# Replacements in a minibinder against the dicamba O-demethylase ferredoxin

A binder at this site had to meet two kinds of surface at once: an acidic helix, whose carboxylates are costly to strip of water, and a cysteine-rich loop offering mostly backbone and small side chains. The target was the ferredoxin component of dicamba O-demethylase from Stenotrophomonas maltophilia, and the binder was a helical protein of 92 residues. Every structure and binding outcome described here was computed rather than measured.

Target sequence: MPQITVVNQSGEESSVEASEGRTLMEVIRDSGFDELLALCGGCCSCATCHVHIDPAFMDKLPEMSEDENDLLDSSDHRNEYSRLSCQIPVTGALEGIKVTIAQED

Starting binder sequence: SAEERRRREKKIMRQLTIEITEQLMARAEPIKREAARQGLSDDELIEVLARVLKRIIDRVVDRVARREPDAVEEVVGKVARIHLHSVEKIVR

Folding the sequences together gives this model.
């Protein structure tokens, strides 16, 4: 199981074990990070699972869909490392990734 | 200005996607349970949820458009596309 670092909206870091086969959104929520609202539960219908991804891991992520891009574009906190965490499956390639929960819009 | 219009459109996009998502998700689980009890196919369930979604979109869009008609007009196509795709993800 890859270890990931979750940075909450206050900047506090926590180390979390991530089960492969789940999404980053599911891991973060199940670890108790209530700040990640994830209203759609992973259906890619809102941007409430918005995270900033460690730049070193951007090339290990699946391609961003048109829907994800348009949802992220509605956020004032979008930057070049933004993804919807429900769209990122946990794999061993993500070992050591830092994932930062984006601020609320 | 064009920048102020873009900021307003982004805000409206956020408002619409959040409100529609909340209402759709609140209805989706009971509908999925009833569909399972009745033995509906995935395609039949998608059709039911799409009709529910259309009523939700119509209501939310009409309310928001009363104050922000131009911003809603600019984003409503994206909102509809995104949520129709989400219905398929809810089912499949």
């Amino acid at each position: 199981m890859p270890q990931i670092t979750v940075v909450n909206q206050s900047g506090e870091e926590s180390s979390v074990e991530a089960s492969e086969g789940r999404t980053l959104m599911e891991v973060i929520r199940d670890s108790g990070f209530d700040e990640l609202l994830a209203l759609c539960g992973g259906c890619c219908s809102c941007a409430t699972c918005h995270v900033h991804i460690d730049p070193a891991f951007m090339d290990k992520l699946p391609e961003m869909s048109e829907d994800e891009n348009d949802l992220l574009d509605s956020s004032d906190h979008r930057n070049e490392y933004s993804r919807l965490s429900c769209q990122i499956p946990v794999t061993g390639a993500l070992e050591g990734i830092k994932v930062t929960i984006a601020q609320e819009d | 200005s064009a920048e102020e219009r873009r900021r307003r459109e982004k805000k409206i996009m956020r408002q619409l996607t959040i409100e529609i998502t909340e209402q759709l998700m609140a209805r989706a689980e009971p509908i999925k349970r009833e569909a399972a009890r009745q033995g509906l196919s995935d395609d039949e369930l998608i059709e039911v949820l799409a009709r529910v979604l259309k009523r939700i979109i119509d209501r939310v869009v009409d309310r928001v458009a009363r104050r922000e008609p131009d911003a809603v007009e600019e984003v409503v196509g994206k909102v509809a596309r995104i949520h129709l795709h989400s219905v398929e993800k809810i089912v499949r």

Binder helices 1 and 3 met the target's acidic stretch, E66 to D76, and its loop from L39 to C46. Each design was built from and compared with the reference, the best sequence up to that point, initially the starting binder. All replacements were in the binder.

## Design 1: R14->K/T17->L/K89->V

On helix 1, R14 formed salt bridges with target D76 and D105 and a hydrogen bond to the target S74 backbone, while T17 rested on target L71. On helix 3, K89 lay against target C43 and C44. The design was predicted to bind far worse. It could not be placed reliably, so contacts offered no explanation. Lysine may have failed to reproduce arginine's polar network, but any of the replacements could have been responsible.

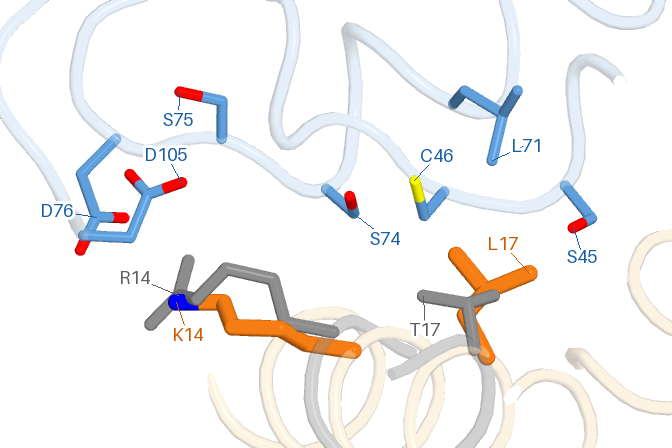
R14->K and T17->L near target L71, S74, D76 and D105, with old side chains gray, new ones orange and target residues blue. Each close-up shows one of several predicted models, with close polar atoms joined by dashes; some don't hold up in repeat predictions, and the text doesn't count them.

## Design 2: M13->F/R55->E/V76->P/K89->R

M13 on helix 1 touched target D70 and S74, and K89 touched target C43 and C44. R55 on helix 2 and V76 on helix 3 had no persistent target contact. Predicted binding was essentially unchanged, and the reference was kept. F13 additionally reached target L71, and R89 added a hydrogen bond to the target C43 backbone and a salt bridge with target D67. Binder R14, however, lost its bridge to target D76. That loss, or the strain of a proline within a helix, may have offset the new contacts.

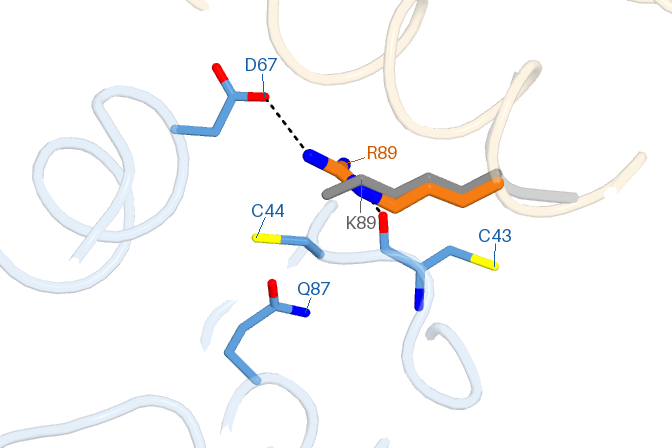
K89->R with target C43, C44, D67 and Q87.

## Design 3: K10->Q/K89->Y/I90->S

K10 on helix 1 contacted target S74. On helix 3, K89 and I90 both covered target C43, with K89 extending to target C44. The result was a large predicted loss. No dependable binding geometry emerged. Removing positive charges against an acidic target, together with nonpolar cover for the loop, was a plausible cause.

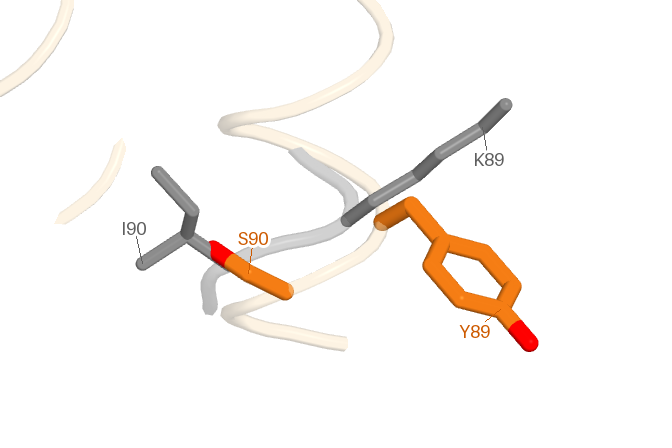
K89->Y and I90->S, with the reference binder overlaid on the new pose.

## Design 4: K11->E/I12->V/K89->R

K11 and I12 on helix 1 did not engage the target consistently, whereas K89 leaned on target C43 and C44. This design was predicted to bind far better and became the reference. R89 kept that packing, hydrogen-bonded to the backbones of both cysteines and formed a salt bridge with target D67. E11 and V12 remained outside the interface. Arginine was the likeliest contributor, since its branched guanidinium group can link loop backbone to a nearby carboxylate, although it was not tested alone.

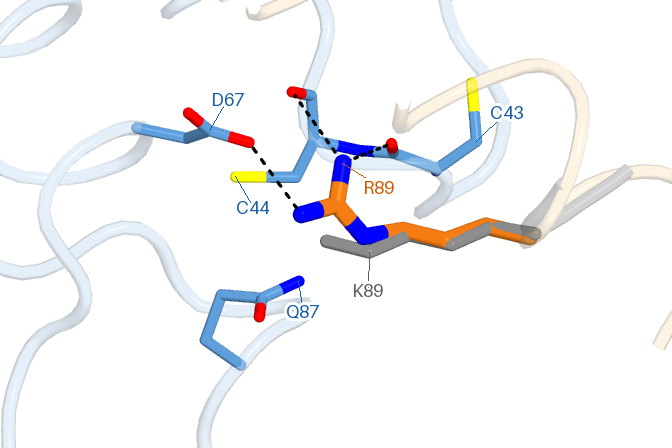
K89->R beside target C43, C44, D67 and Q87.

## Design 5: R7->Q/A80->I/S86->A

S86 on helix 3 sat against target C43, while R7 on helix 1 and A80 on helix 3 lacked stable target partners. By the model, the design was about as likely to bind as the reference, and it was not retained. Q7 hydrogen-bonded to target D76 and A86 still touched target C43, but binder R89 lost its hold on target C44. These changes may have roughly cancelled.

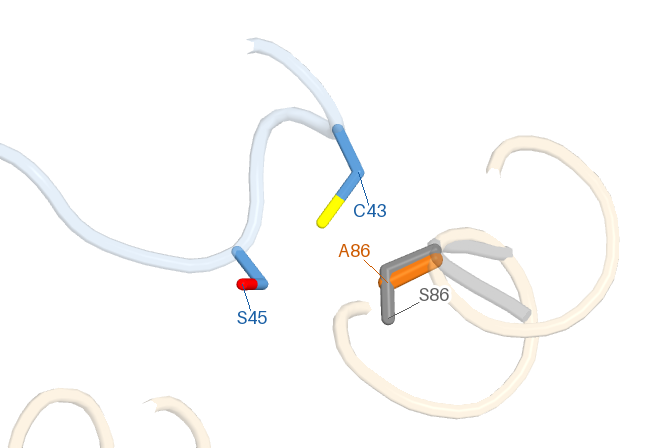
S86->A with target C43 and S45.

## Design 6: Q15->E/D70->E/H85->R/S86->A

H85 on helix 3 hydrogen-bonded to target D67, and S86 contacted target C43. Binder Q15 on helix 1 and binder D70 on helix 3 made no lasting target contact. Predicted binding stayed about level, leaving the reference in place. R85 formed salt bridges with target E66 and D67, while binder R89 lost its hydrogen bond to the target C44 backbone. Binder R81 and R89 already served those carboxylates, so another arginine may have had little to add.

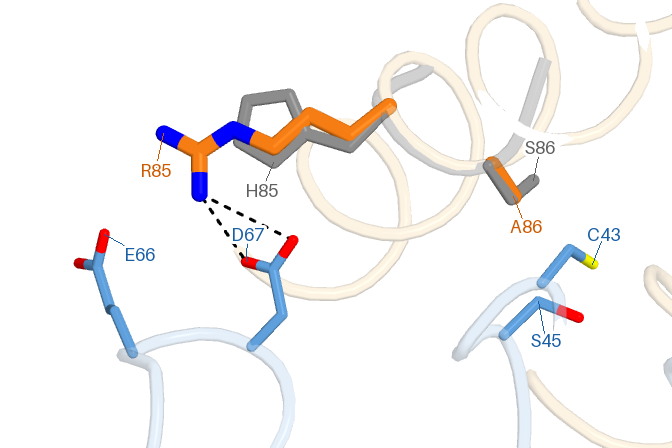
H85->R and S86->A with target C43, S45, E66 and D67.

## Design 7: E3->G/R7->Q

Both residues lay early in helix 1, and neither regularly touched the target. The pair of replacements was expected to reduce affinity and was set aside. Q7 again hydrogen-bonded to target D76 and G3 had no partner, but binder R14 lost its salt bridge with target D105. This indirect change may have mattered, though the contacts did not show how it arose.

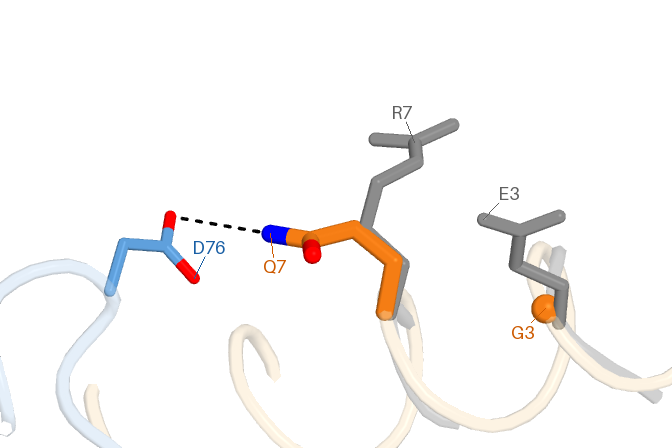
R7->Q and E3->G with target D76.

## Design 8: K10->R/M13->Y/T17->N

These residues lined one face of helix 1: K10 met target S74, M13 met target D70 and S74, and T17 met target L71. Predicted binding was greatly reduced. The modelled complex was too uncertain for contacts to be assigned. Polar asparagine may have suited the target leucine poorly, or tyrosine may have crowded the acidic helix.

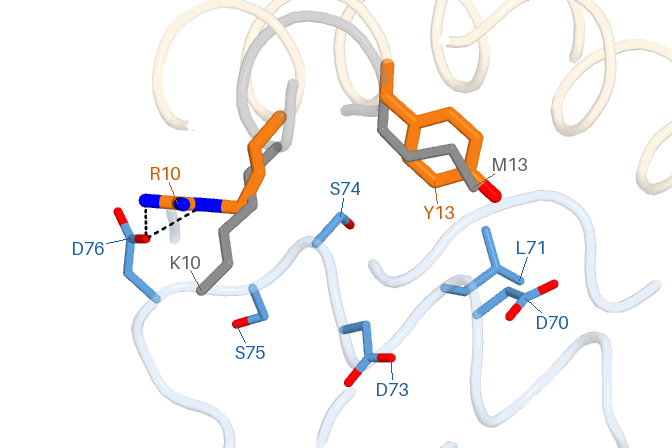
K10->R and M13->Y with target D70, L71, D73, S74 and D76.

## Design 9: T17->I/I18->F/T21->F/I82->Y

On helix 1, T17 touched target L71, I18 touched target L39, and T21 rested on target C40 while hydrogen-bonding to the side chain and backbone of target S45. I82 on helix 3 fitted against target S45, D67 and L71. The model made this design far less likely to bind and gave it no trustworthy placement. The aromatic rings probably overfilled the center of the interface, and F21 lacked threonine's hydrogen-bonding hydroxyl.

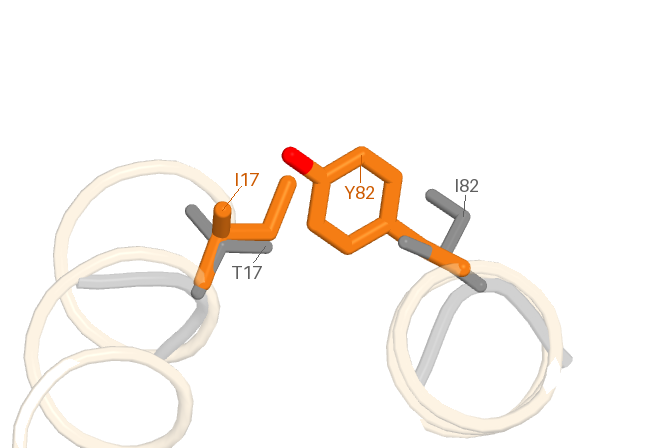
I82->Y and T17->I, with the reference binder superimposed on the new pose.

## Design 10: K10->H/K78->H/R89->F

K10 contacted target S74, K78 on helix 3 contacted target D70, and R89 linked target C43 and C44 with target D67. A large predicted loss followed. The binder's position was left unresolved. Phenylalanine could supply none of arginine's polar bonds, and histidine is mostly uncharged at neutral pH, so attraction to the acidic surface was probably weakened.

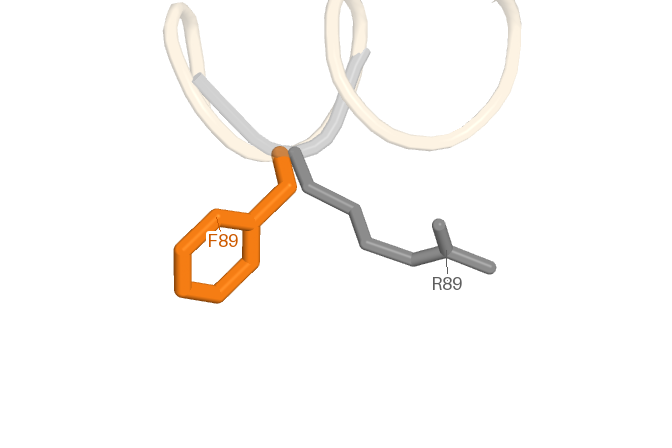
R89->F, with the reference binder overlaid on the new pose.

## Design 11: E3->G/T17->S/L84->Y

T17 lay against target L71, while E3 and the helix 3 residue L84 had no sustained target contact. The design was predicted to bind worse. S17 only grazed target S45, C46 and L71, G3 and Y84 found no partners, and binder R14 lost its bridge to target D105. Removing threonine's methyl group may have loosened the packing, although design 7 shared both E3->G and the lost bridge, so serine could not be singled out.

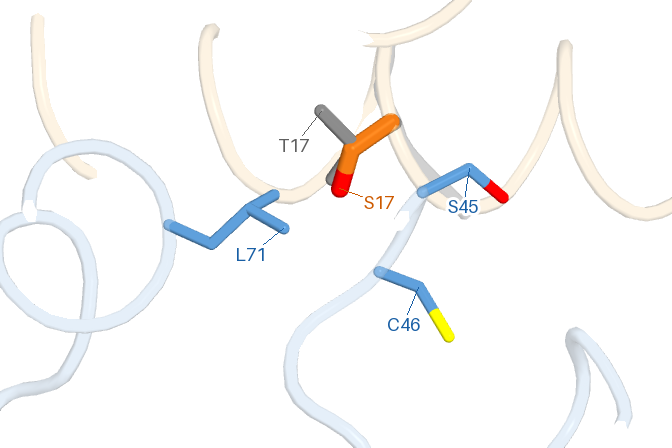
T17->S with target S45, C46 and L71.

## Design 12: R7->Q/S86->A

R7 had no regular target partner, and S86 abutted target C43. Predicted binding was slightly improved, and this design became the reference. Q7 hydrogen-bonded to target D76 and A86 kept the cysteine contact, while binder R89 lost its hydrogen bond to the target C44 backbone. The added bond or a less polar neighbor for the cysteine may have helped. Design 5 differed only by A80->I and showed no gain, consistent with a marginal benefit.

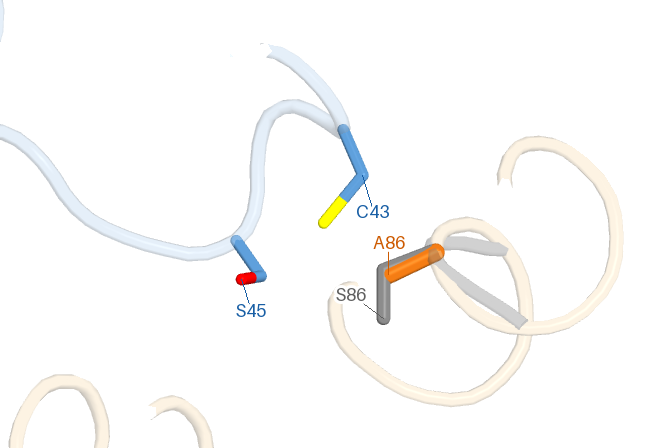
S86->A beside target C43 and S45.

## Design 13: V12->T/M13->F/H85->R

In the new reference, M13 touched target S74, H85 hydrogen-bonded to target D67, and V12 lay outside the interface. These replacements were expected to reduce affinity and were not kept. F13 spread across target D70, L71 and S74, R85 paired with target D67, and T12 stayed unengaged. Meanwhile, binder R81 lost its salt bridge with target E66, and binder R14 its packing against target S74. The larger side chains may have gained their contacts at their neighbors' expense.

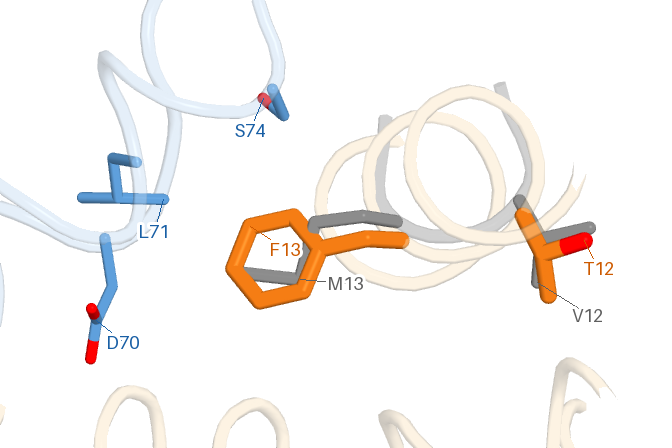
M13->F and V12->T with target D70, L71 and S74.

## Design 14: E3->G/E22->L/D70->E/L84->Y

E22 on helix 1 lay against target L39, whereas binder E3, D70 and L84 had no persistent target contacts. The outcome was a predicted gain, and the design became the reference. L22 kept the contact with target L39, the other new residues stayed outside the interface, and binder R89 regained its hydrogen bond to the target C44 backbone. Placing leucine instead of a carboxylate against a nonpolar side chain was the likeliest explanation. The other replacements had appeared earlier without a gain, but E22->L was not isolated.

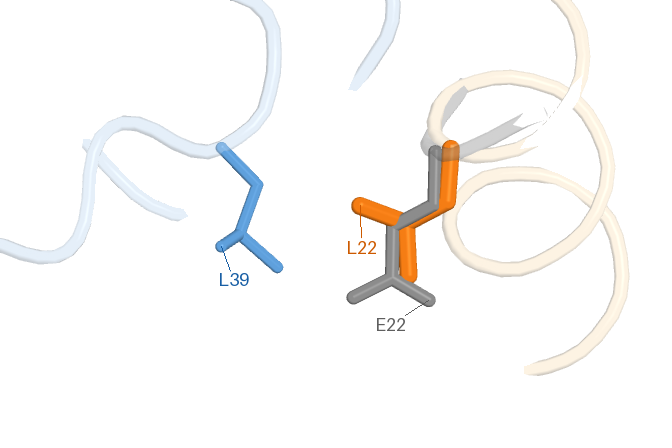
E22->L with target L39.

## Design 15: D62->A/A80->I

Neither D62 on helix 2 nor A80 on helix 3 consistently reached the target. Predicted binding was about the same, and the reference stood. The new side chains were likewise unengaged, which probably explained the neutral result, although binder I90 lost its contact with target C43.

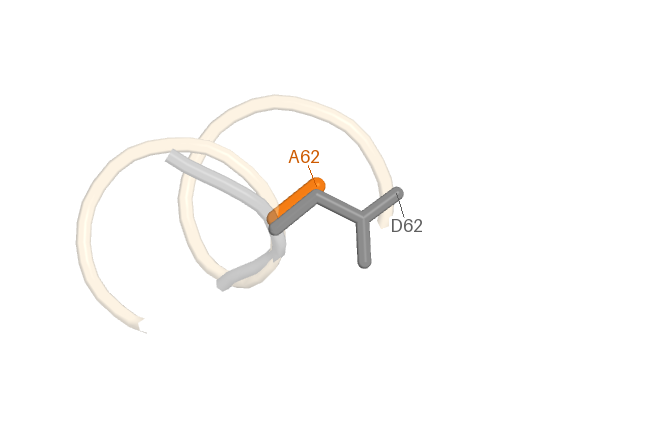
Close-up of D62->A on the binder.

## The final sequence and what the predictions favored

Design 14 was the best overall, with a confidently modelled interface, and was predicted to bind far better than the starting binder. It carried E3->G/R7->Q/K11->E/I12->V/E22->L/D70->E/L84->Y/S86->A/K89->R.

Final binder sequence: SAGERRQREKEVMRQLTIEITLQLMARAEPIKREAARQGLSDDELIEVLARVLKRIIDRVVDRVARREPEAVEEVVGKVARIHYHAVERIVR

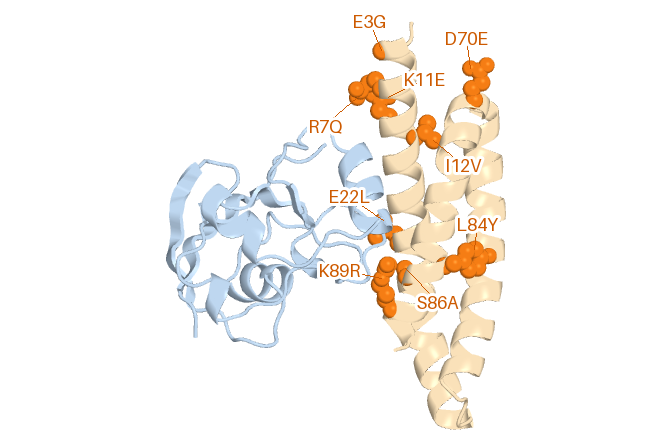
The final complex, with the target pale blue, the binder pale orange and side chains that differ from the start as orange spheres.

Along the acidic surface, the predictions favored well-placed positive side chains: binder R6 at target D73, K10 at target D76, R14 at target D76 and D105, and R81 at target E66, D67 and D70. Binder Q7 and H85 added hydrogen bonds. Arginine at binder position 89, which joined target D67 to the cysteine loop backbone, accompanied the largest predicted gain.

At the loop and around target L71, they favored compact or aliphatic side chains. Binder T21 and H83 hydrogen-bonded to target S45, while T17 and I82 covered target L71, L22 met target L39, M25 met target C40, and A86 and I90 lay against target C43.

The predictions disfavored designs that removed positive charge from the interface, crowded its center with aromatic rings or replaced binder T17. Aromatics at binder position 13 and arginine at 85 appeared in no improved design. Because every design combined replacements, these preferences for individual positions remained inferences.